# Shaping a minibinder against an Rx N-terminal domain

The starting design is a 78-residue minibinder, two helices joined by a short loop, and it has no reliably predicted way of sitting on its target. That target is an Rx N-terminal domain-containing protein from Phaseoleae, possibly just one domain of it.

Target sequence: MSIRTNPMKAVPLLSKRLRKVEQEANLDDLKSVLINIKDVFSLVKKNEEELLDTLAEVDGYIRKSNIRRLMHEKEKLCQKIMDSTQKLLPRGAIEATKS

Starting design: SRSLEEIIRLLKERMEEASAELDENAFEAFDEAEKAIENEDPERAKRLIEELIQNLIDHIEESGENEEIKEALEKALQ

In silico complex, binder last:
Amino acid sequence: MSIRTNPMKAVPLLSKRLRKVEQEANLDDLKSVLINIKDVFSLVKKNEEELLDTLAEVDGYIRKSNIRRLMHEKEKLCQKIMDSTQKLLPRGAIEATKS
Amino acid sequence: SRSLEEIIRLLKERMEEASAELDENAFEAFDEAEKAIENEDPERAKRLIEELIQNLIDHIEESGENEEIKEALEKALQ
């Protein structure tokens, strides 16, 4: 997984950049850090929206009594849910909380 | 022993609540940080940026507390 898809790896880099800016109080560097933080928030939101979209698809099959199609695609949809969930909970963050 | 339908509903509900909370916290903090930069107030901008980073950390850590739902999804894949 790249840093662009792993918000927990991006956060320490942003914190390190903020400490550098503190030493010089450069407003352009602060603006750059804020833009990068916006990008990380947008990535988190995008990953959450992808998970919500998948859950809504499954919910739709259930509500329309299309259970046969849901069961036919169950493994694929559950795998999409697991993949989207892992994008929200990066492996490094999970490992850090267990240590 | 929750059904797949119940698990999907609970996860959807939790994700919708978390997403709305993240939006609410981020909107005001980003606006204030941008204003602090425009007002040439680097100390305030730095504090607001630190709060944004901490809010993001807290949000991600709270999402990790959904291990019960993750385990239920793993069982559904078996």

All structures and outcomes here are computed from models of the interface, not measured. Each round makes one or more swaps in the best binder so far, the current lead, and the swaps are kept only if the variant ranks better.

## Round 1: K70I

The binder's K70 lies in helix 2, with no dependable contacts to describe. What happens when this charged residue becomes a greasy isoleucine?

Result: The variant ranks far better and becomes the current lead. A pose emerges, with I70 against the target's T85 and L89. The nonpolar side chain probably gives the helix a foothold that lysine cannot.

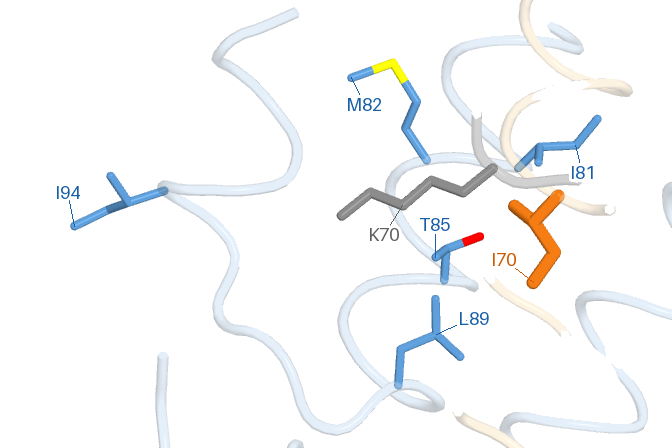
K70I near the target's I81, M82, T85, L89 and I94, with the old side chain gray, the new one orange and target residues blue. Throughout, dashed lines are the polar contacts of just the one model drawn; only those that persist from model to model count as bonds in the text.

## Round 2: I49E

In helix 2, I49 rests on the target's L18, L30, L34 and I37. How does glutamate fare there?

Result: It ranks far worse, and the model no longer settles on a pose. Burying a charge among these hydrocarbon side chains likely costs water contacts that nothing replaces.

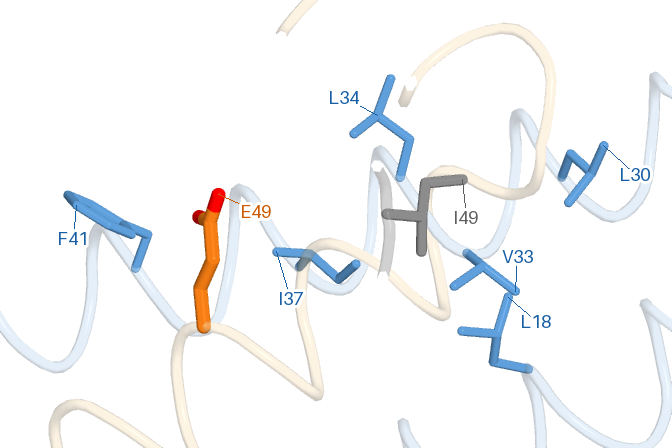
I49E laid onto the earlier pose, near the target's L18, L30, L34 and I37.

## Round 3: P42M/I49M

P42, early in helix 2, touches the target's L27, while I49 occupies the same nonpolar patch as before. What does methionine do at both positions?

Result: The ranking holds steady. M42 spreads over the target's A25, N26, L27 and L30, and M49 keeps isoleucine's partners while adding V33. The binder's E50 and I53 lose the target's L18, so gains and losses may cancel.

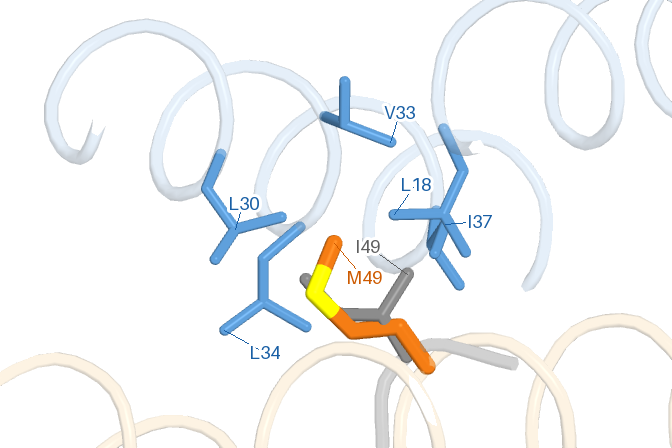
I49M beside the target's L18, L30, V33, L34 and I37.

## Round 4: D41N

The loop residue D41 only grazes the target's L27. Does removing its charge matter?

Result: The design ranks about the same. Asparagine brushes L27 just as lightly, suggesting that the charge does little for the interface.

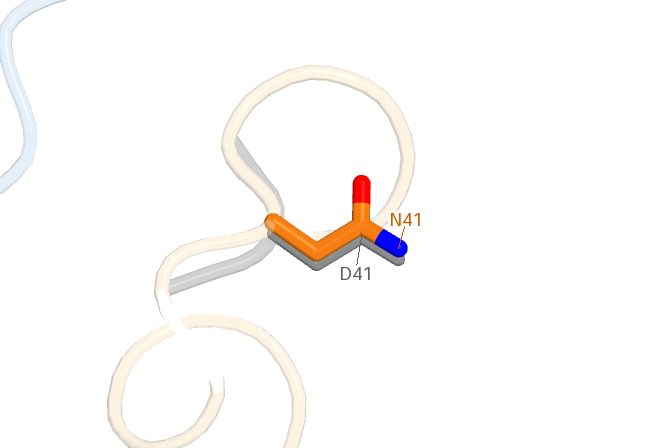
D41N, with no target residue near enough to draw.

## Round 5: E17A

E17, in helix 1, has no consistent partner on the target. What comes of trimming it to alanine?

Result: The ranking is essentially unchanged. Alanine finds no partner either, as expected of a position outside the interface.

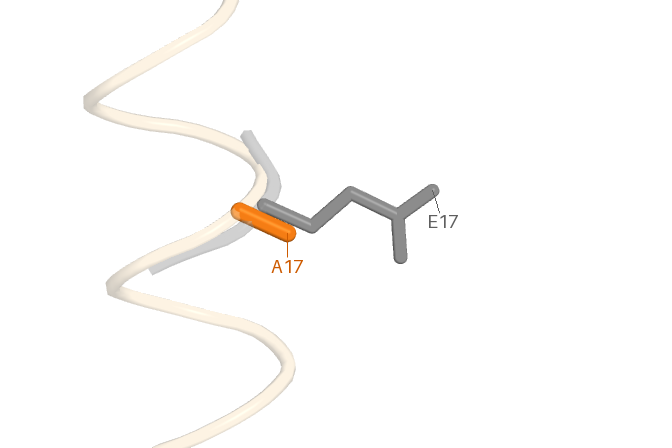
E17A, with no target residue in range.

## Round 6: I57R

I57 in helix 2 leans on the target's V11. How does a long, positive arginine compare?

Result: The two rank about level. R57 keeps V11 and hydrogen-bonds to the target's S15, while the binder's K46 picks up the target's L18. Arginine's hydrocarbon stem may stand in for isoleucine, but the added contacts bring no advantage.

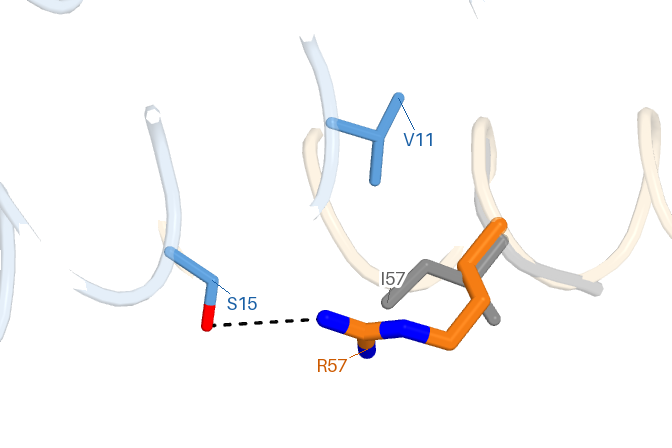
I57R next to the target's V11 and S15.

## Round 7: L56A

Also in helix 2, L56 contacts the target's V11, V40 and F41. What follows when it shrinks to alanine?

Result: The variant ranks much like the current lead. A56 retains only F41, and other contacts lapse, including a salt bridge from the binder's E67 to the target's R91. The contacts do not explain why these losses cost so little.

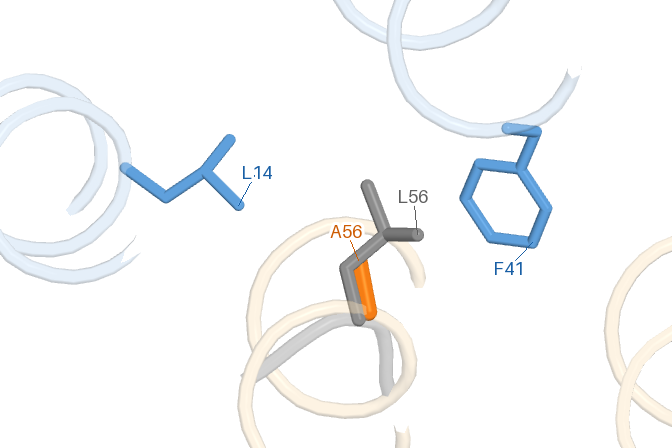
L56A near the target's L14 and F41, with the old binder laid onto the new pose.

## Round 8: I8K/E67K

I8 in helix 1 sits against the target's L55 and V58. E67 in helix 2 touches the target's L89 and forms the salt bridge with R91. What if both become lysine?

Result: The pair ranks better and is carried forward. K8 lies along the target's L55 and forms a salt bridge with D59, while K67 now meets L51. The binder's K46 and E50 gain the target's V21, though helix 1 gives up some packing. Lysine plausibly suits a spot where a greasy surface borders an acid, but this round cannot divide the credit between the swaps.

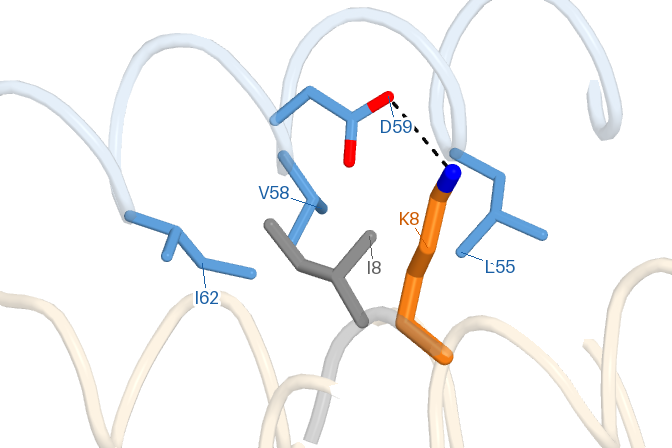
I8K beside the target's L55, V58, D59 and I62.

## Round 9: E34Q

The binder's E34, in helix 1, forms a salt bridge with the target's K38. How does its uncharged counterpart, glutamine, do?

Result: There is no real change in rank. Q34 only skims the target's L34 and K38, so the salt bridge appears dispensable, at least with a polar replacement.

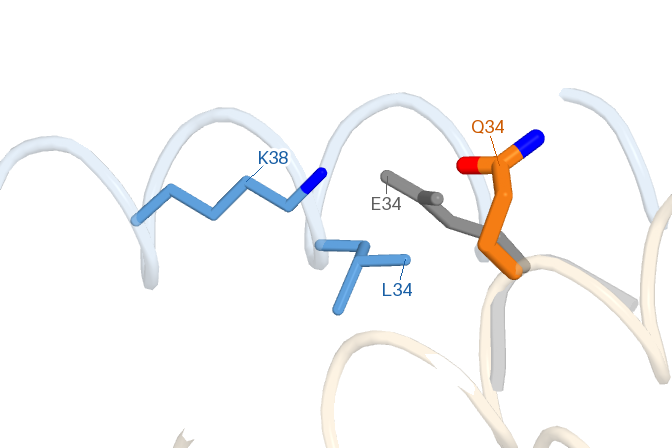
E34Q near the target's L34 and K38, with the old binder laid onto the new pose.

## Round 10: I53L

I53 in helix 2 nestles among the target's L14, R17, L18 and I37. What difference does its isomer, leucine, make?

Result: The design ranks far worse. L53 keeps L14 and I37 but loses R17 and L18. The binder's K46 and E50 also slip off the target's V21, and contacts gained elsewhere do not compensate. Leucine branches farther from the backbone than isoleucine, so shape probably matters here as well as greasiness.

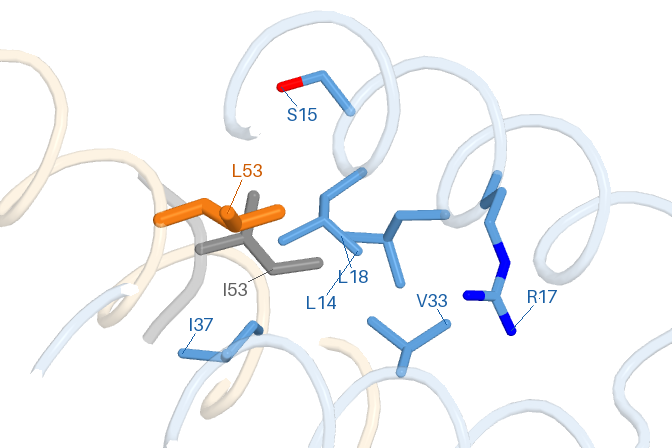
I53L among the target's L14, R17, L18 and I37.

## Round 11: S1L

S1, at the binder's tip, makes no lasting contact with the target. Does leucine change anything?

Result: It ranks on a par with the current lead. The new side chain finds no steady partner either, perhaps because the chain end is mobile.

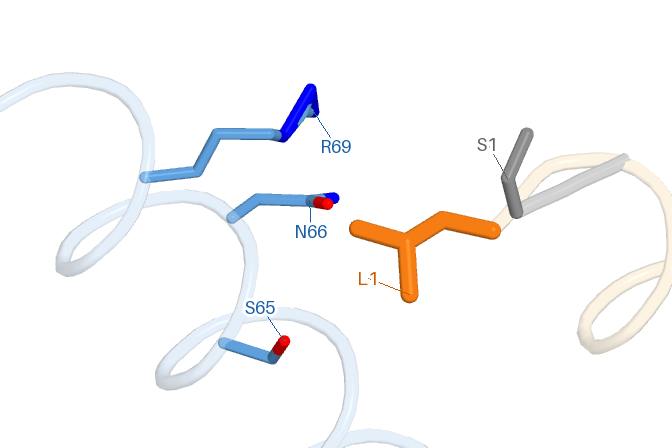
S1L in the vicinity of the target's S65, N66 and R69.

## Round 12: M15Q

M15 in helix 1 lies against the target's L51 and L52. What does a polar glutamine of similar length do?

Result: This swap ranks better and joins the current lead. Q15 makes only glancing contact with the target's E48 and L51. However, the binder's L4 and K8 now reach the target's I62, and its E5 hydrogen-bonds to the target's N66. Some packing on the target's L51 and L55 is lost. The benefit may be indirect, with the start of helix 1 seating more closely.

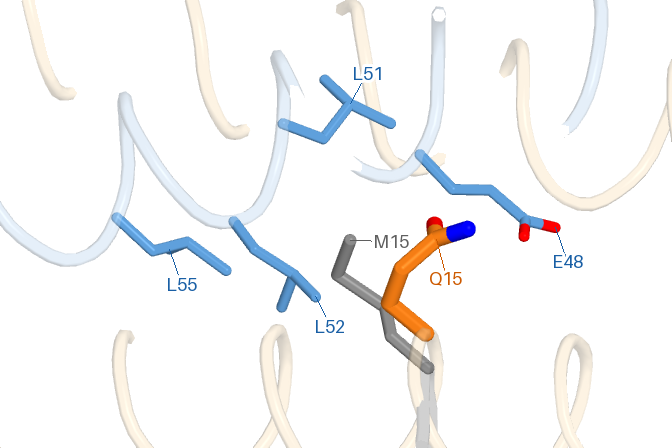
M15Q beside the target's E48, L51, L52 and L55.

## Round 13: E34L

The binder's E34 still pairs with the target's K38, close to the target's L34. How does a nonpolar leucine fare in its place?

Result: The variant ranks far worse and has no trustworthy pose. Since glutamine is tolerated in round 9, the lost salt bridge alone is an unlikely cause. This position may need a polar side chain beside the target's lysine.

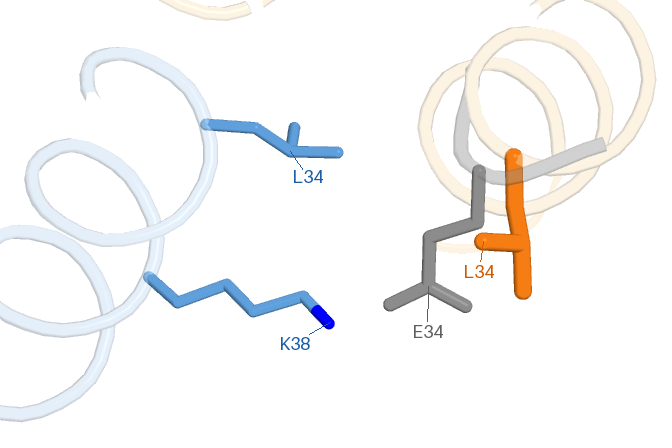
E34L laid onto the earlier pose, near the target's L34 and K38.

## Round 14: I49E/I60V

In the current lead, I49 touches the target's V21, L30 and L34. Farther along helix 2, I60 covers the target's P7, M8, V11 and V44. What happens with glutamate at the first position and valine at the second?

Result: Together they rank worse. The pose shifts, E49 lands among the target's L18, L30, V33, L34 and I37, and the shorter V60 loses V11 and V44. The binder's E5 also loses its hydrogen bond. Round 2 makes the buried charge a suspect, but valine's share is unknown.

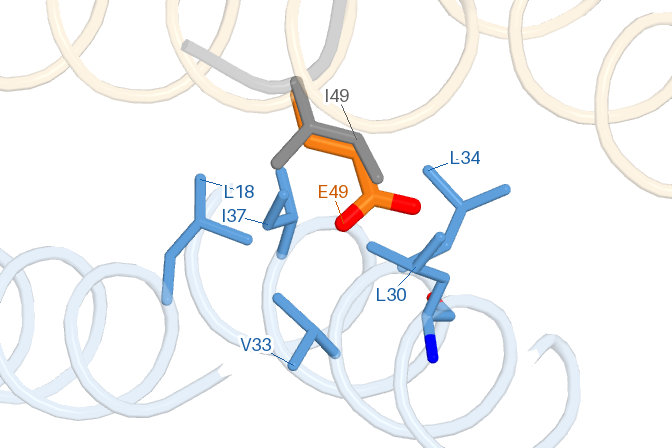
I49E near the target's L18, L30, L34 and I37, with the old binder laid onto the new pose.

## Round 15: K8I

K8 in helix 1 lies across the target's L55, D59 and I62, forming a salt bridge with D59. What does restoring the original isoleucine do?

Result: The reversal ranks far worse. I8 touches D59 and I62 but cannot pair with the acid. The binder's E5, K67 and E71 also lose polar links to the target's N66, N47 and R4, respectively. This single swap shows that K8 matters in the current lead, probably because its charge helps position the binder.

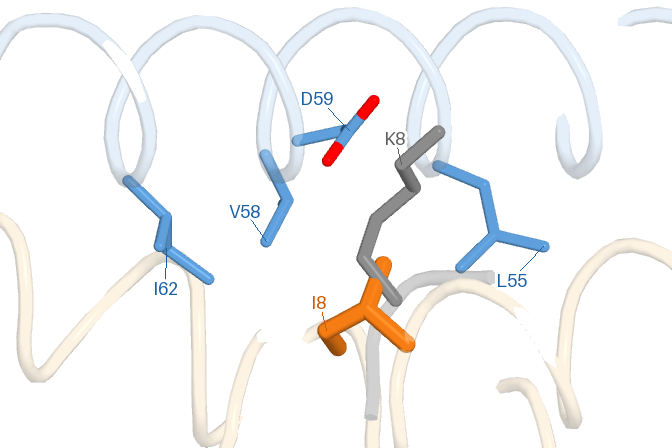
K8I near the target's L55, V58, D59 and I62, with the old binder laid onto the new pose.

## Round 16: E5Q/I49E

E5 in helix 1 touches the target's I62 and hydrogen-bonds to N66, while I49 rests on the target's V21, L30 and L34. How do glutamine and glutamate do in their respective places?

Result: The combination ranks far worse, and the pose moves. Q5 keeps I62 but not the hydrogen bond, and E49 again sits in the nonpolar patch. The binder's K46 loses the target's V21 and its bond to the backbone of E22. Every variant carrying E49 ranks worse, which points to that charge, although E5Q may contribute.

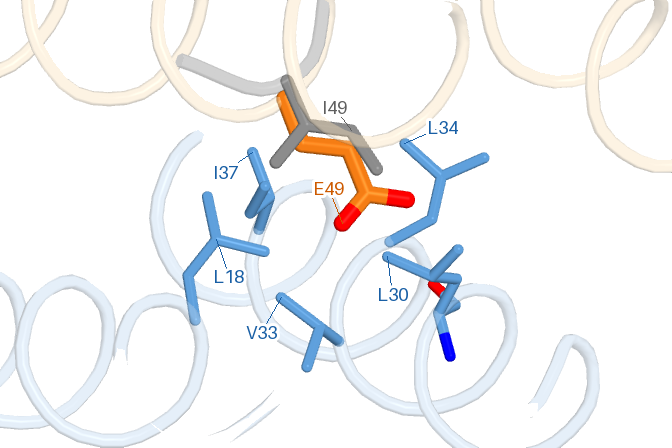
I49E near the target's L18, L30, V33, L34 and I37, with the old binder laid onto the new pose.

## The final design

The overall best is the design from round 12, carrying I8K/M15Q/E67K/K70I. It ranks far better than the start and has a confidently predicted interface.

Final sequence: SRSLEEIKRLLKERQEEASAELDENAFEAFDEAEKAIENEDPERAKRLIEELIQNLIDHIEESGENKEIIEALEKALQ

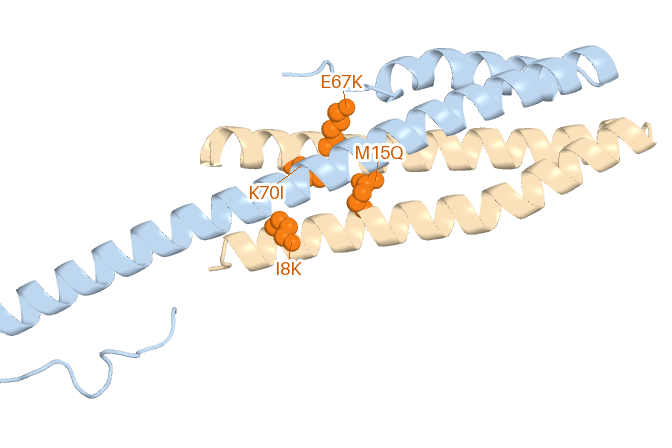
The final complex, with the target pale blue, the binder pale orange and side chains that differ from the start as orange spheres.

## What this target wants

The predictions favor a nonpolar stripe along the binder's helix 2. Position 49, facing the target's V21, L30 and L34, does well with isoleucine and appears to tolerate methionine. Position 53 prefers isoleucine to leucine against the target's L14, L18 and I37. Position 70 favors isoleucine over lysine, and it ends up on the target's T54 and L55, away from its first partners. The binder's F30 and I60 also pack broadly, though neither is tested alone.

Helix 1 is favored when it offers polar side chains in particular places: lysine at position 8 beside the target's D59, glutamine at 15, and glutamate or glutamine at 34 beside the target's K38. The binder's E5 and K67 add modelled hydrogen bonds whose separate worth is unknown.

The predictions argue against an acid at binder position 49, leucine at 34 or 53, and isoleucine at 8. The swaps tried at positions 1, 17, 41, 56 and 57 make little difference, so gaining or losing a contact need not change how a design ranks.